# Variants of a minibinder against a MerR family regulator

The target is a MerR family transcriptional regulator from Actinomycetes.

Target sequence: MRIGELSRRTGVSTRLLRYYEQQGLLHPSRLPNGYRDFHEHAVQRVEQVRDLLKAGLSTEVIRELLPCFTGSGPTMRPVVDDWVAASLARELSEIEQRIETLTRNRDAIRTYLSQAARSEDLQEQVVAA

Starting binder: SEREVKLINIIEDLQGNRRWLIKQLKNGKDMSGKERRKFEKELKKTEKHISDYKIELEKERAQ

In silico complex, binder last:
């Protein structure tokens, strides 16, 4: 199918579909006239990419994990083996580290705002005295 | 078999990824050393997984 039909069937813009190809997430063949030709299974592939991007995964991680999944939407599930389990465990660990970093950053900002308020109060006390 | 079809599809997807990675490494003259090592590492993983899945496909076909 052409990129226009793939866009219509998936609800993903042609611009975003070209980005997926550029990132190595789609592998269309080329017709003799140079136009992209997408296999029927590309519909499921696009839906999987969209779902994984919505979950916050990077394109690099999606490219690594995507061959290990079957189905899409509610039916998307891993093809379970040791390689898939190790890859998912590593991705989970990276997500957990990001959460921890964001939590620390949030707490640091809260502390800074508390210190800024106290510094302003102390300056006011010195001036008044 | 159904499992055989799944294995063939996985191998085909991984071969597509392999070709894309090789293309990035060949065409990425402005690529940083960090980016190059990242793609090389991903390429090695992809080639290992293709090999592993081809072995599984052979086992499936022998049944």
């Amino acid at each position: 199918m052409r990129i226009g039909e793939l866009s219509r069937r998936t609800g993903v813009s042609t611009r975003l579909l070209r980005y997926y190809e550029q990132q190595g997430l789609l592998h269309p063949s080329r017709l003799p006239n140079g136009y992209r030709d997408f296999h029927e299974h590309a519909v499921q592939r696009v839906e999987q990419v969209r779902d994984l991007l919505k979950a916050g995964l990077s394109t690099e991680v999606i490219r690594e994990l995507l061959p290990c999944f079957t189905g899409s939407g509610p039916t998307m599930r891993p093809v379970v083996d040791d390689w898939v389990a190790a890859s998912l465990a590593r991705e989970l660990s990276e997500i957990e580290q990001r959460i921890e970093t964001l939590t620390r950053n949030r707490d640091a900002i809260r502390t800074y705002l508390s210190q800024a308020a106290r510094s302003e109060d102390l300056q006011e006390q010195v001036v008044a005295a | 078999s159904e499992r055989e079809v799944k294995l063939i599809n996985i191998i085909e997807d991984l071969q597509g990824n392999r070709r894309w990675l090789i293309k990035q490494l060949k065409n990425g003259k402005d690529m940083s050393g960090k980016e190059r090592r990242k793609f090389e590492k991903e390429l090695k993983k992809t080639e290992k997984h293709i090999s592993d899945y081809k072995i599984e496909l052979e086992k499936e076909r022998a049944q």

All structures and effects on binding here are computed predictions, not measurements.

## Round 1

Problem: What do the binder edits Leu21Phe and Glu42Gln do?

Solution: Predicted binding is about unchanged, so the start remains the working design. Phe21 rests against target Arg63, which leucine only grazed. Gln42 gives up a salt bridge to that arginine but hydrogen-bonds to target Glu60 and Glu64, perhaps an even trade.

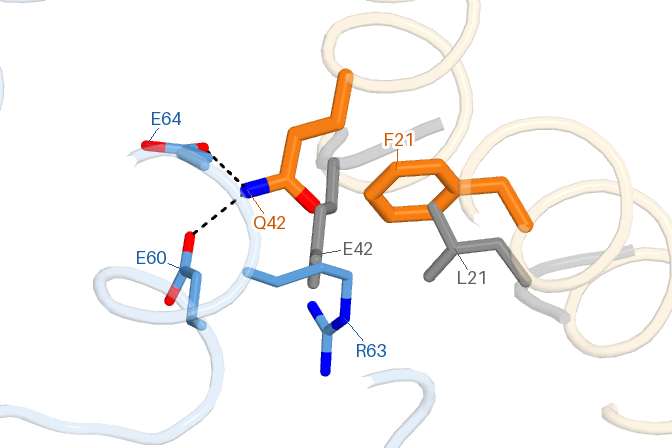
Glu42Gln and Leu21Phe, with old side chains gray, new ones orange, and target Glu60, Arg63 and Glu64 blue. The close-ups each come from a single predicted structure, whose polar contacts are dashed; some don't hold up in repeat predictions, and the text doesn't count them.

## Round 2

Problem: How do Asp13Thr, Trp20Leu and Glu42Ala fare?

Solution: They bring a large predicted loss, with no reliable placement of the binder. Trp20 lay across target Gln22, Gln23, Gly24, His27 and Arg63, a surface leucine probably cannot cover. The other edits remove the acids that paired with target Arg45 and Arg63.

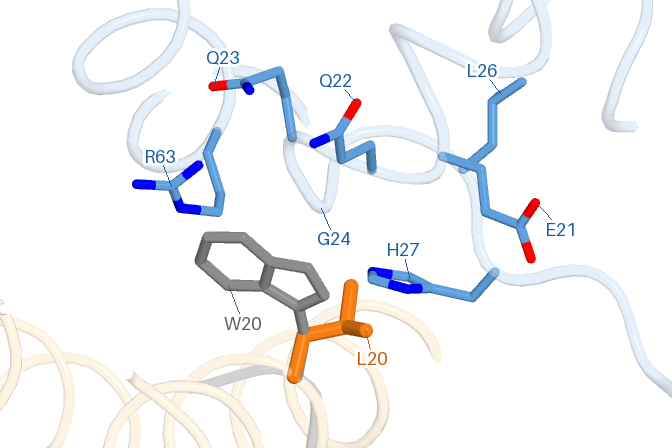
Trp20Leu, overlaid on the earlier pose, near target Gln22 and His27.

## Round 3

Problem: What follows from Asp13Asn, Leu14Asp and Trp20Thr?

Solution: The variant is predicted to bind far worse, and its pose is uncertain. Possible causes are the missing tryptophan ring, the lost charge opposite target Arg45, and an acid where Leu14 met nonpolar target Pro67.

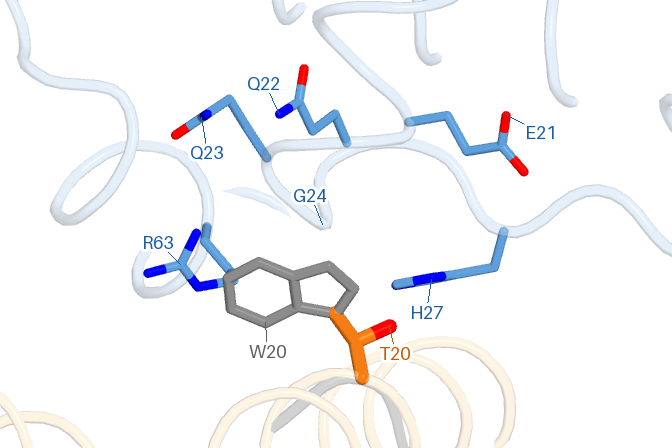
Trp20Thr, overlaid on the earlier pose, near target Gln22 and His27.

## Round 4

Problem: What happens with Lys6Gln and Leu14Tyr?

Solution: A predicted gain makes this the working design. Tyr14 keeps leucine's contact with target Pro67, adds target Cys68, and hydrogen-bonds to the backbone of target Glu64. Gln6 now touches target Val79, and binder Arg3 pairs with target Asp81. Tyrosine's ring and hydroxyl plausibly suit a nonpolar patch edged by backbone, though either edit may contribute.

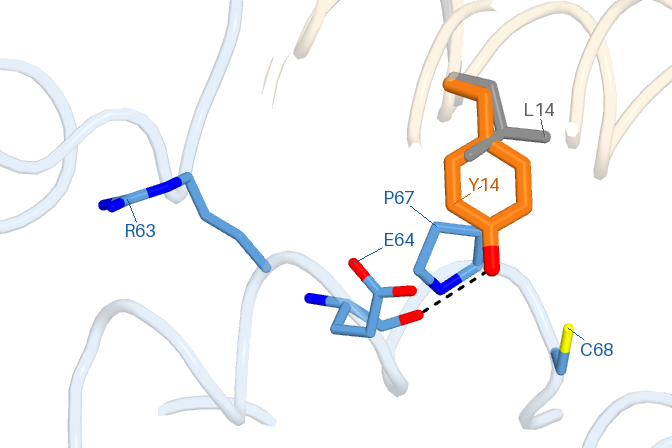
Leu14Tyr, with the old binder overlaid on the new pose, near target Glu64, Pro67 and Cys68.

## Round 5

Problem: How does the binder respond to Lys45Tyr and Glu56Leu?

Solution: It is predicted to bind worse. Tyr45 still touches target Glu64 but lacks lysine's salt bridges to target Glu64, Glu91 and Glu94. Leu56 loses glutamate's hydrogen bond and packing with target Trp83. Either loss of polar contacts could matter.

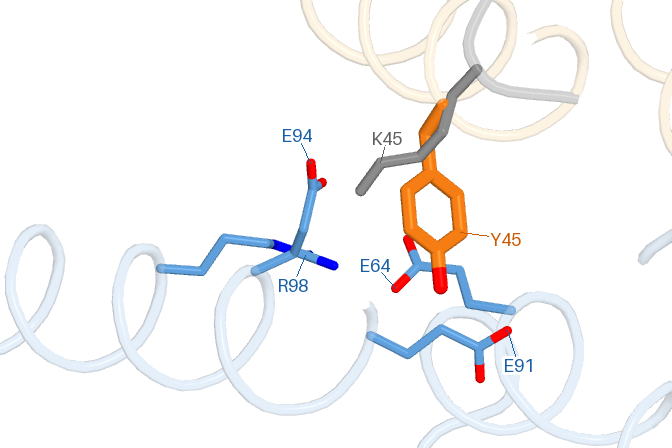
Lys45Tyr beside target Glu64, Glu91 and Glu94.

## Round 6

Problem: What comes of Ile10Leu, Phe39Arg and Glu56Arg?

Solution: The result is a predicted loss. Leu10 keeps contact with target Pro67 and adds Cys68, but Arg39 puts a positive charge near target Arg63, probably repelling it. Arg56 lies against target Trp83 without glutamate's hydrogen bond.

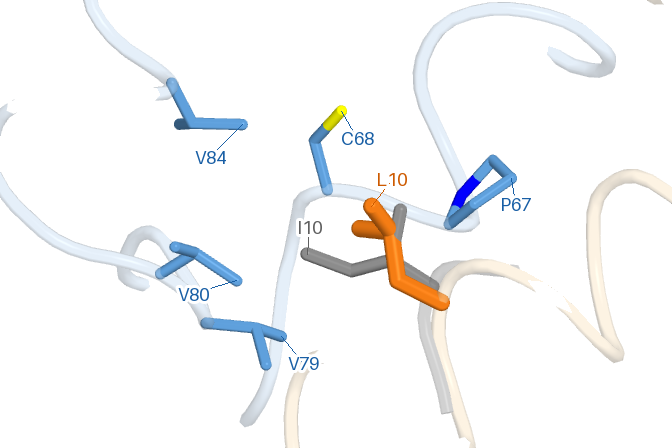
Ile10Leu beside target Pro67 and Cys68.

## Round 7

Problem: What is the effect of Tyr14Phe and Glu42Asp?

Solution: The predicted loss is large. Phe14 still sits on target Pro67 and Cys68 but has no hydroxyl for the backbone of target Glu64. The shorter Asp42 loses the salt bridge to target Arg63 and lies near target Glu60 and Glu64. Unlike the neutral Gln42 of round 1, it probably meets repulsion there.

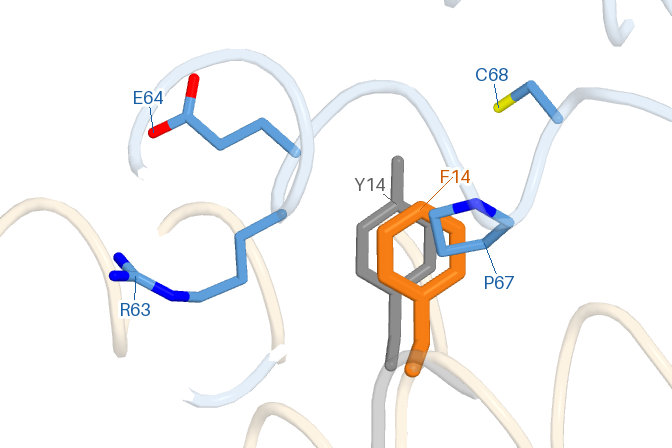
Tyr14Phe beside target Glu64, Pro67 and Cys68.

## Round 8

Problem: Where do Ile10Val and Asn17Glu lead?

Solution: They lead to a large predicted loss and no dependable pose. Asn17 hydrogen-bonded to target His27 and the backbone of target Arg63, and glutamate's side chain cannot donate hydrogen bonds as an amide does. Valine also offers target Pro67 less surface.

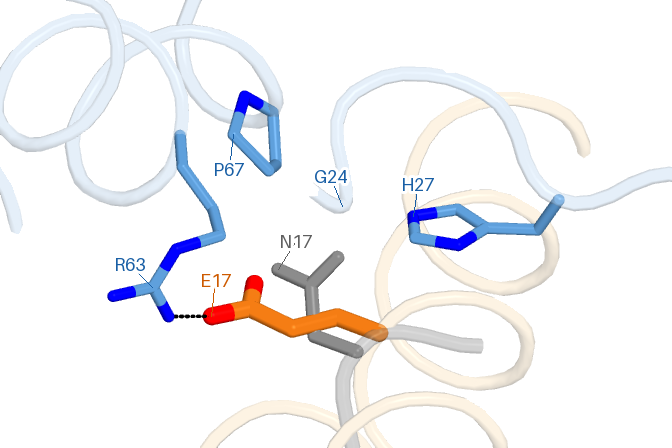
Asn17Glu beside target His27 and Arg63.

## Round 9

Problem: How do Gln6Lys, Gly16Asn and Tyr53Val fare?

Solution: This variant is predicted to bind better and becomes the working design. Asn16 leans on target His27, which glycine hardly reached, and Lys6 keeps the contact with target Val79. Val53 retains target Trp83, now also touched by binder Tyr14, but loses target Val84 and Ser87. Binder Asn17 also loses its hydrogen bonds to target His27, so the contacts do not clearly explain the gain.

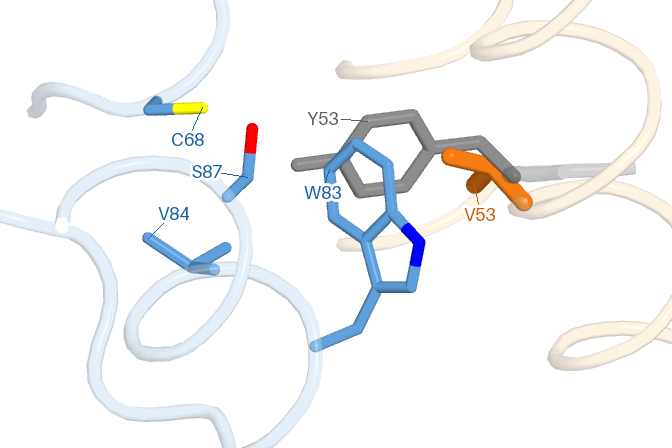
Tyr53Val beside target Trp83, Val84 and Ser87.

## Round 10

Problem: What do Lys6Met, Leu7Met and Lys45Leu do?

Solution: They cause a large predicted loss. Met6 stays on target Val79, while Met7 loses a marginal contact with target Asp81. Leu45 forfeits salt bridges to target Glu91 and Glu94, suggesting, as in round 5, that this acidic patch prefers a positive partner.

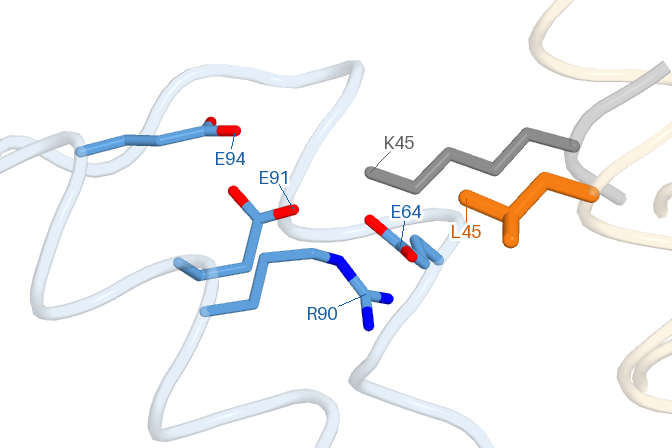
Lys45Leu beside target Glu64, Glu91 and Glu94.

## Round 11

Problem: What happens with Asn16Lys and Asn17Arg?

Solution: The design is predicted to bind far worse and cannot be placed reliably. Asn16 touched target His27, and Asn17 bonded to the backbone of target Arg63. Two long, positive side chains may crowd this site and repel that arginine.

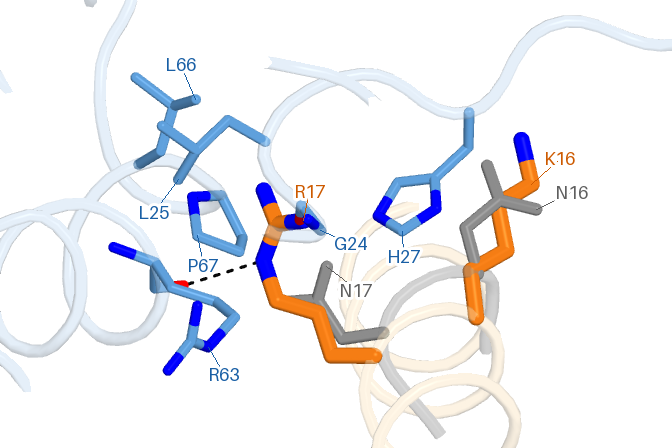
Asn17Arg and Asn16Lys beside target His27 and Arg63.

## Round 12

Problem: What follows from Asn17Glu, Trp20Thr and Glu42Asp?

Solution: A large predicted loss follows, leaving the pose unresolved. All three original residues contacted target Arg63, through a backbone hydrogen bond, packing and a salt bridge respectively, so the edits probably loosen the hold around it.

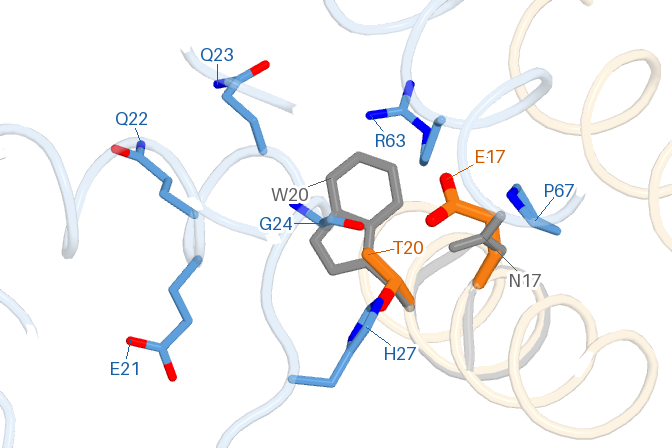
Trp20Thr and Asn17Glu, overlaid on the earlier pose, near target Gln22, His27 and Arg63.

## Round 13

Problem: How does the binder respond to Asn16Glu, Asn17Glu and Lys45Ser?

Solution: It is predicted to bind far worse, with no trustworthy pose. Acids replace the neutral amides facing target His27 and the Arg63 backbone, and serine cannot form salt bridges with target Glu91 and Glu94. Any of these could contribute.

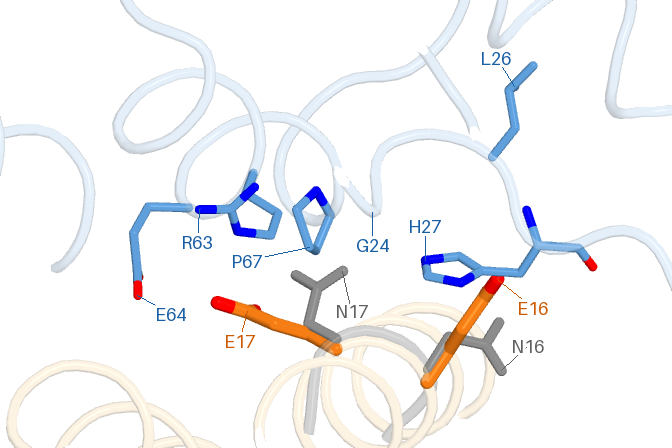
Asn17Glu and Asn16Glu, overlaid on the earlier pose, near target His27 and Arg63.

## Round 14

Problem: What comes of Ile10Leu, Asn16Thr and Lys38Gln?

Solution: The predicted loss is large and the placement uncertain. Gln38 lacks the charge that paired with target Glu60, while the other edits reshape side chains that met target Pro67 and His27. Their effects cannot be separated.

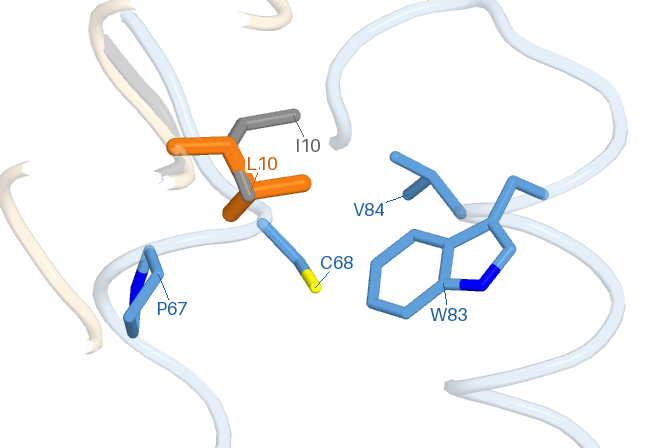
Ile10Leu, overlaid on the earlier pose, near target Pro67 and Cys68.

## Round 15

Problem: What is the effect of Asn16Gly, Val53Tyr and Glu56Lys?

Solution: They give a predicted gain and join the working design. Lys56 exchanges contact with target Trp83 for a salt bridge to target Asp81, which binder Arg3 releases. Where valine only touched target Trp83, Tyr53 hydrogen-bonds to it and to target Asp81, and rests on target Cys68. Gly16 scarcely meets target His27, but binder Asn17 regains its hydrogen bonds there. Since two edits merely reverse changes from round 9, the new charge pair is a plausible contributor, though it is not tested alone.

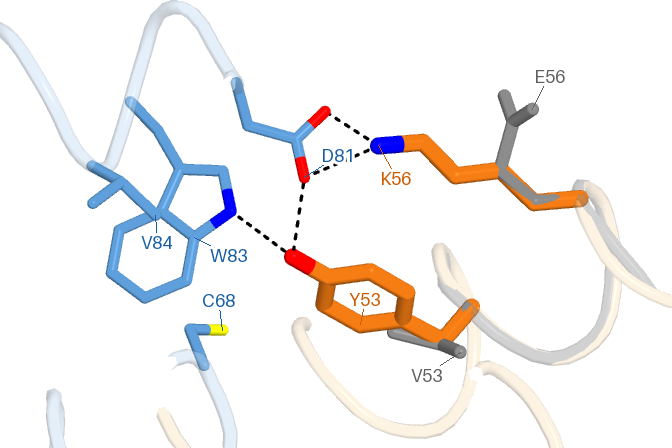
Val53Tyr and Glu56Lys, with the old binder overlaid on the new pose, near target Cys68, Asp81 and Trp83.

## Round 16

Problem: Where do Tyr14Leu, Asn17Arg and Trp20Lys lead?

Solution: The variant is predicted to bind far worse and has no reliable pose. The replaced residues hydrogen-bonded to the target backbone at Glu64, Arg63 and Gln22 respectively. Leucine's side chain cannot do so, and flexible, charged ones probably miss the required geometry.

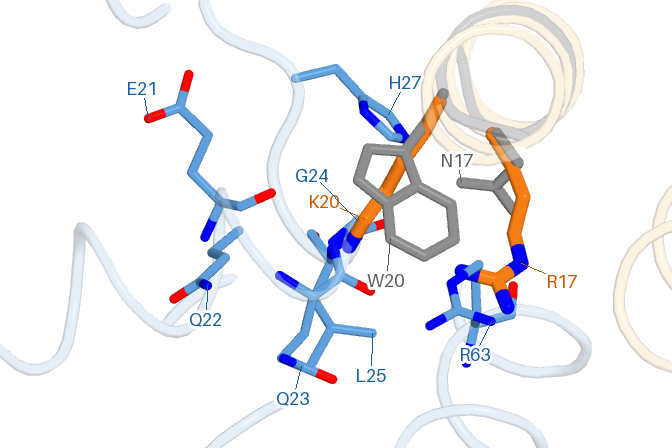
Trp20Lys and Asn17Arg, overlaid on the earlier pose, near target Gln22, His27 and Arg63.

## Round 17

Problem: How do Asp13Leu, Asn17Asp and Glu42Ile fare?

Solution: They produce a large predicted loss, with the pose in doubt. Nonpolar side chains replace the partners of target Arg45 and Arg63. Asp17 keeps asparagine's size but lacks its amide donor, so shape alone may not suffice.

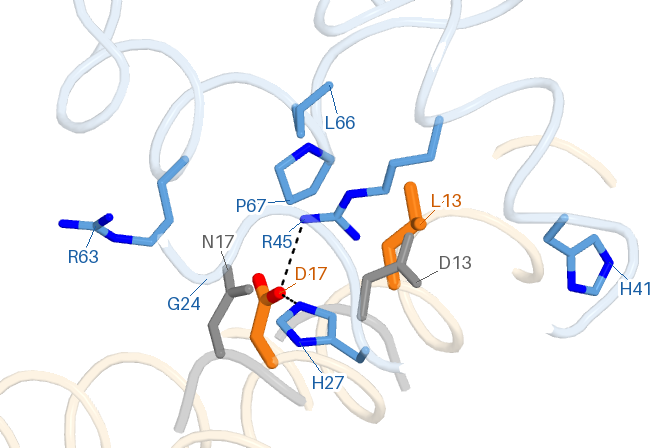
Asn17Asp and Asp13Leu beside target His27, Arg45 and Arg63.

## Round 18

Problem: What do Tyr14Phe, Asn17Arg and Trp20Arg do?

Solution: Predicted binding is far worse, and no dependable pose emerges. Phe14 lacks the hydroxyl that reached the backbone of target Glu64. Two arginines replace neutral residues that lay against target Arg63, probably adding repulsion.

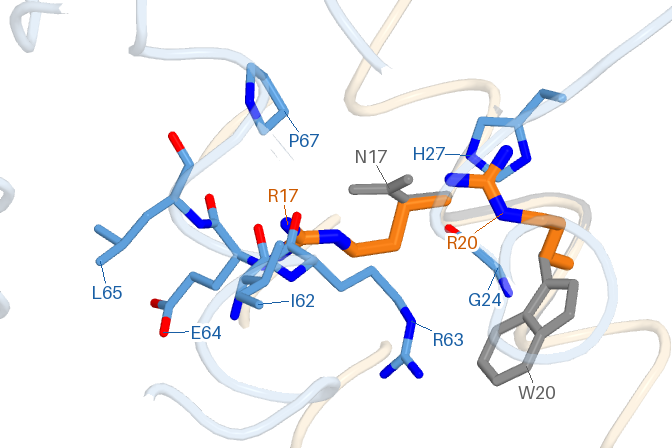
Asn17Arg and Trp20Arg, overlaid on the earlier pose, near target His27 and Arg63.

## Round 19

Problem: What happens with Gly16Asn, Lys38Ala and His49Tyr?

Solution: There is a large predicted loss, without a clear placement. Ala38 cannot pair with target Glu60, and tyrosine may fit poorly where His49 bonded to target Glu64 and touched target Trp83. Asn16 is tolerated in round 9, making the other edits likelier causes.

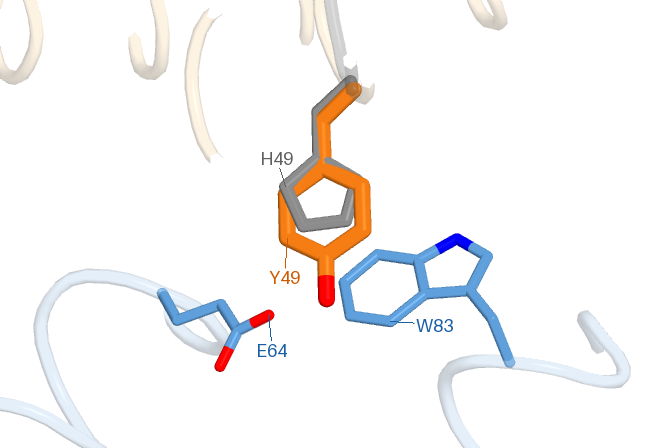
His49Tyr, overlaid on the earlier pose, near target Glu64 and Trp83.

## What the predictions favor

The best design comes from round 15. It differs from the start by Leu14Tyr and Glu56Lys and is predicted to bind far better.

Final binder: SEREVKLINIIEDYQGNRRWLIKQLKNGKDMSGKERRKFEKELKKTEKHISDYKIKLEKERAQ

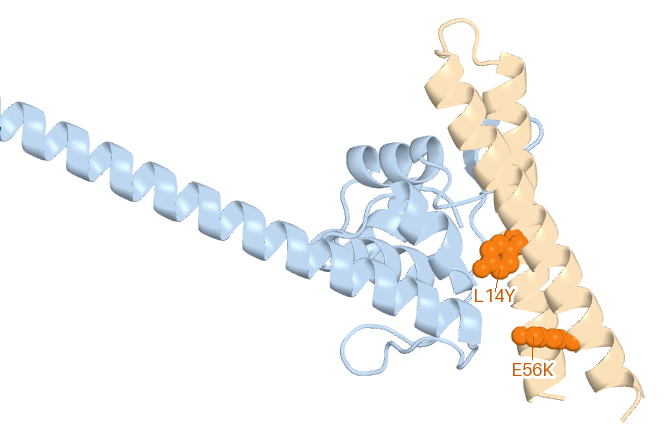
The final complex, with the target pale blue, the binder pale orange, and side chains that differ from the start as orange spheres.

On the binder's first helix, the predictions favor side chains that both pack and hydrogen-bond to the target backbone: Tyr14 at target Glu64 and Pro67, Asn17 at target His27 and Arg63, and Trp20 around target Gln22. Ile10 adds nonpolar contact, and Asp13 pairs with target Arg45.

On the second helix, they favor complementary charges, with Lys38, Glu42 and Lys56 facing target Glu60, Arg63 and Asp81 respectively. The polar rings of His49 and Tyr53 meet target Trp83.

Because the edits come in groups, single-position lessons remain inferences. The predictions argue against putting a charge at binder position 17, replacing Trp20, removing the Tyr14 hydroxyl, neutralizing Asp13, Lys38 or Lys45, and adding positive charge beside target Arg63.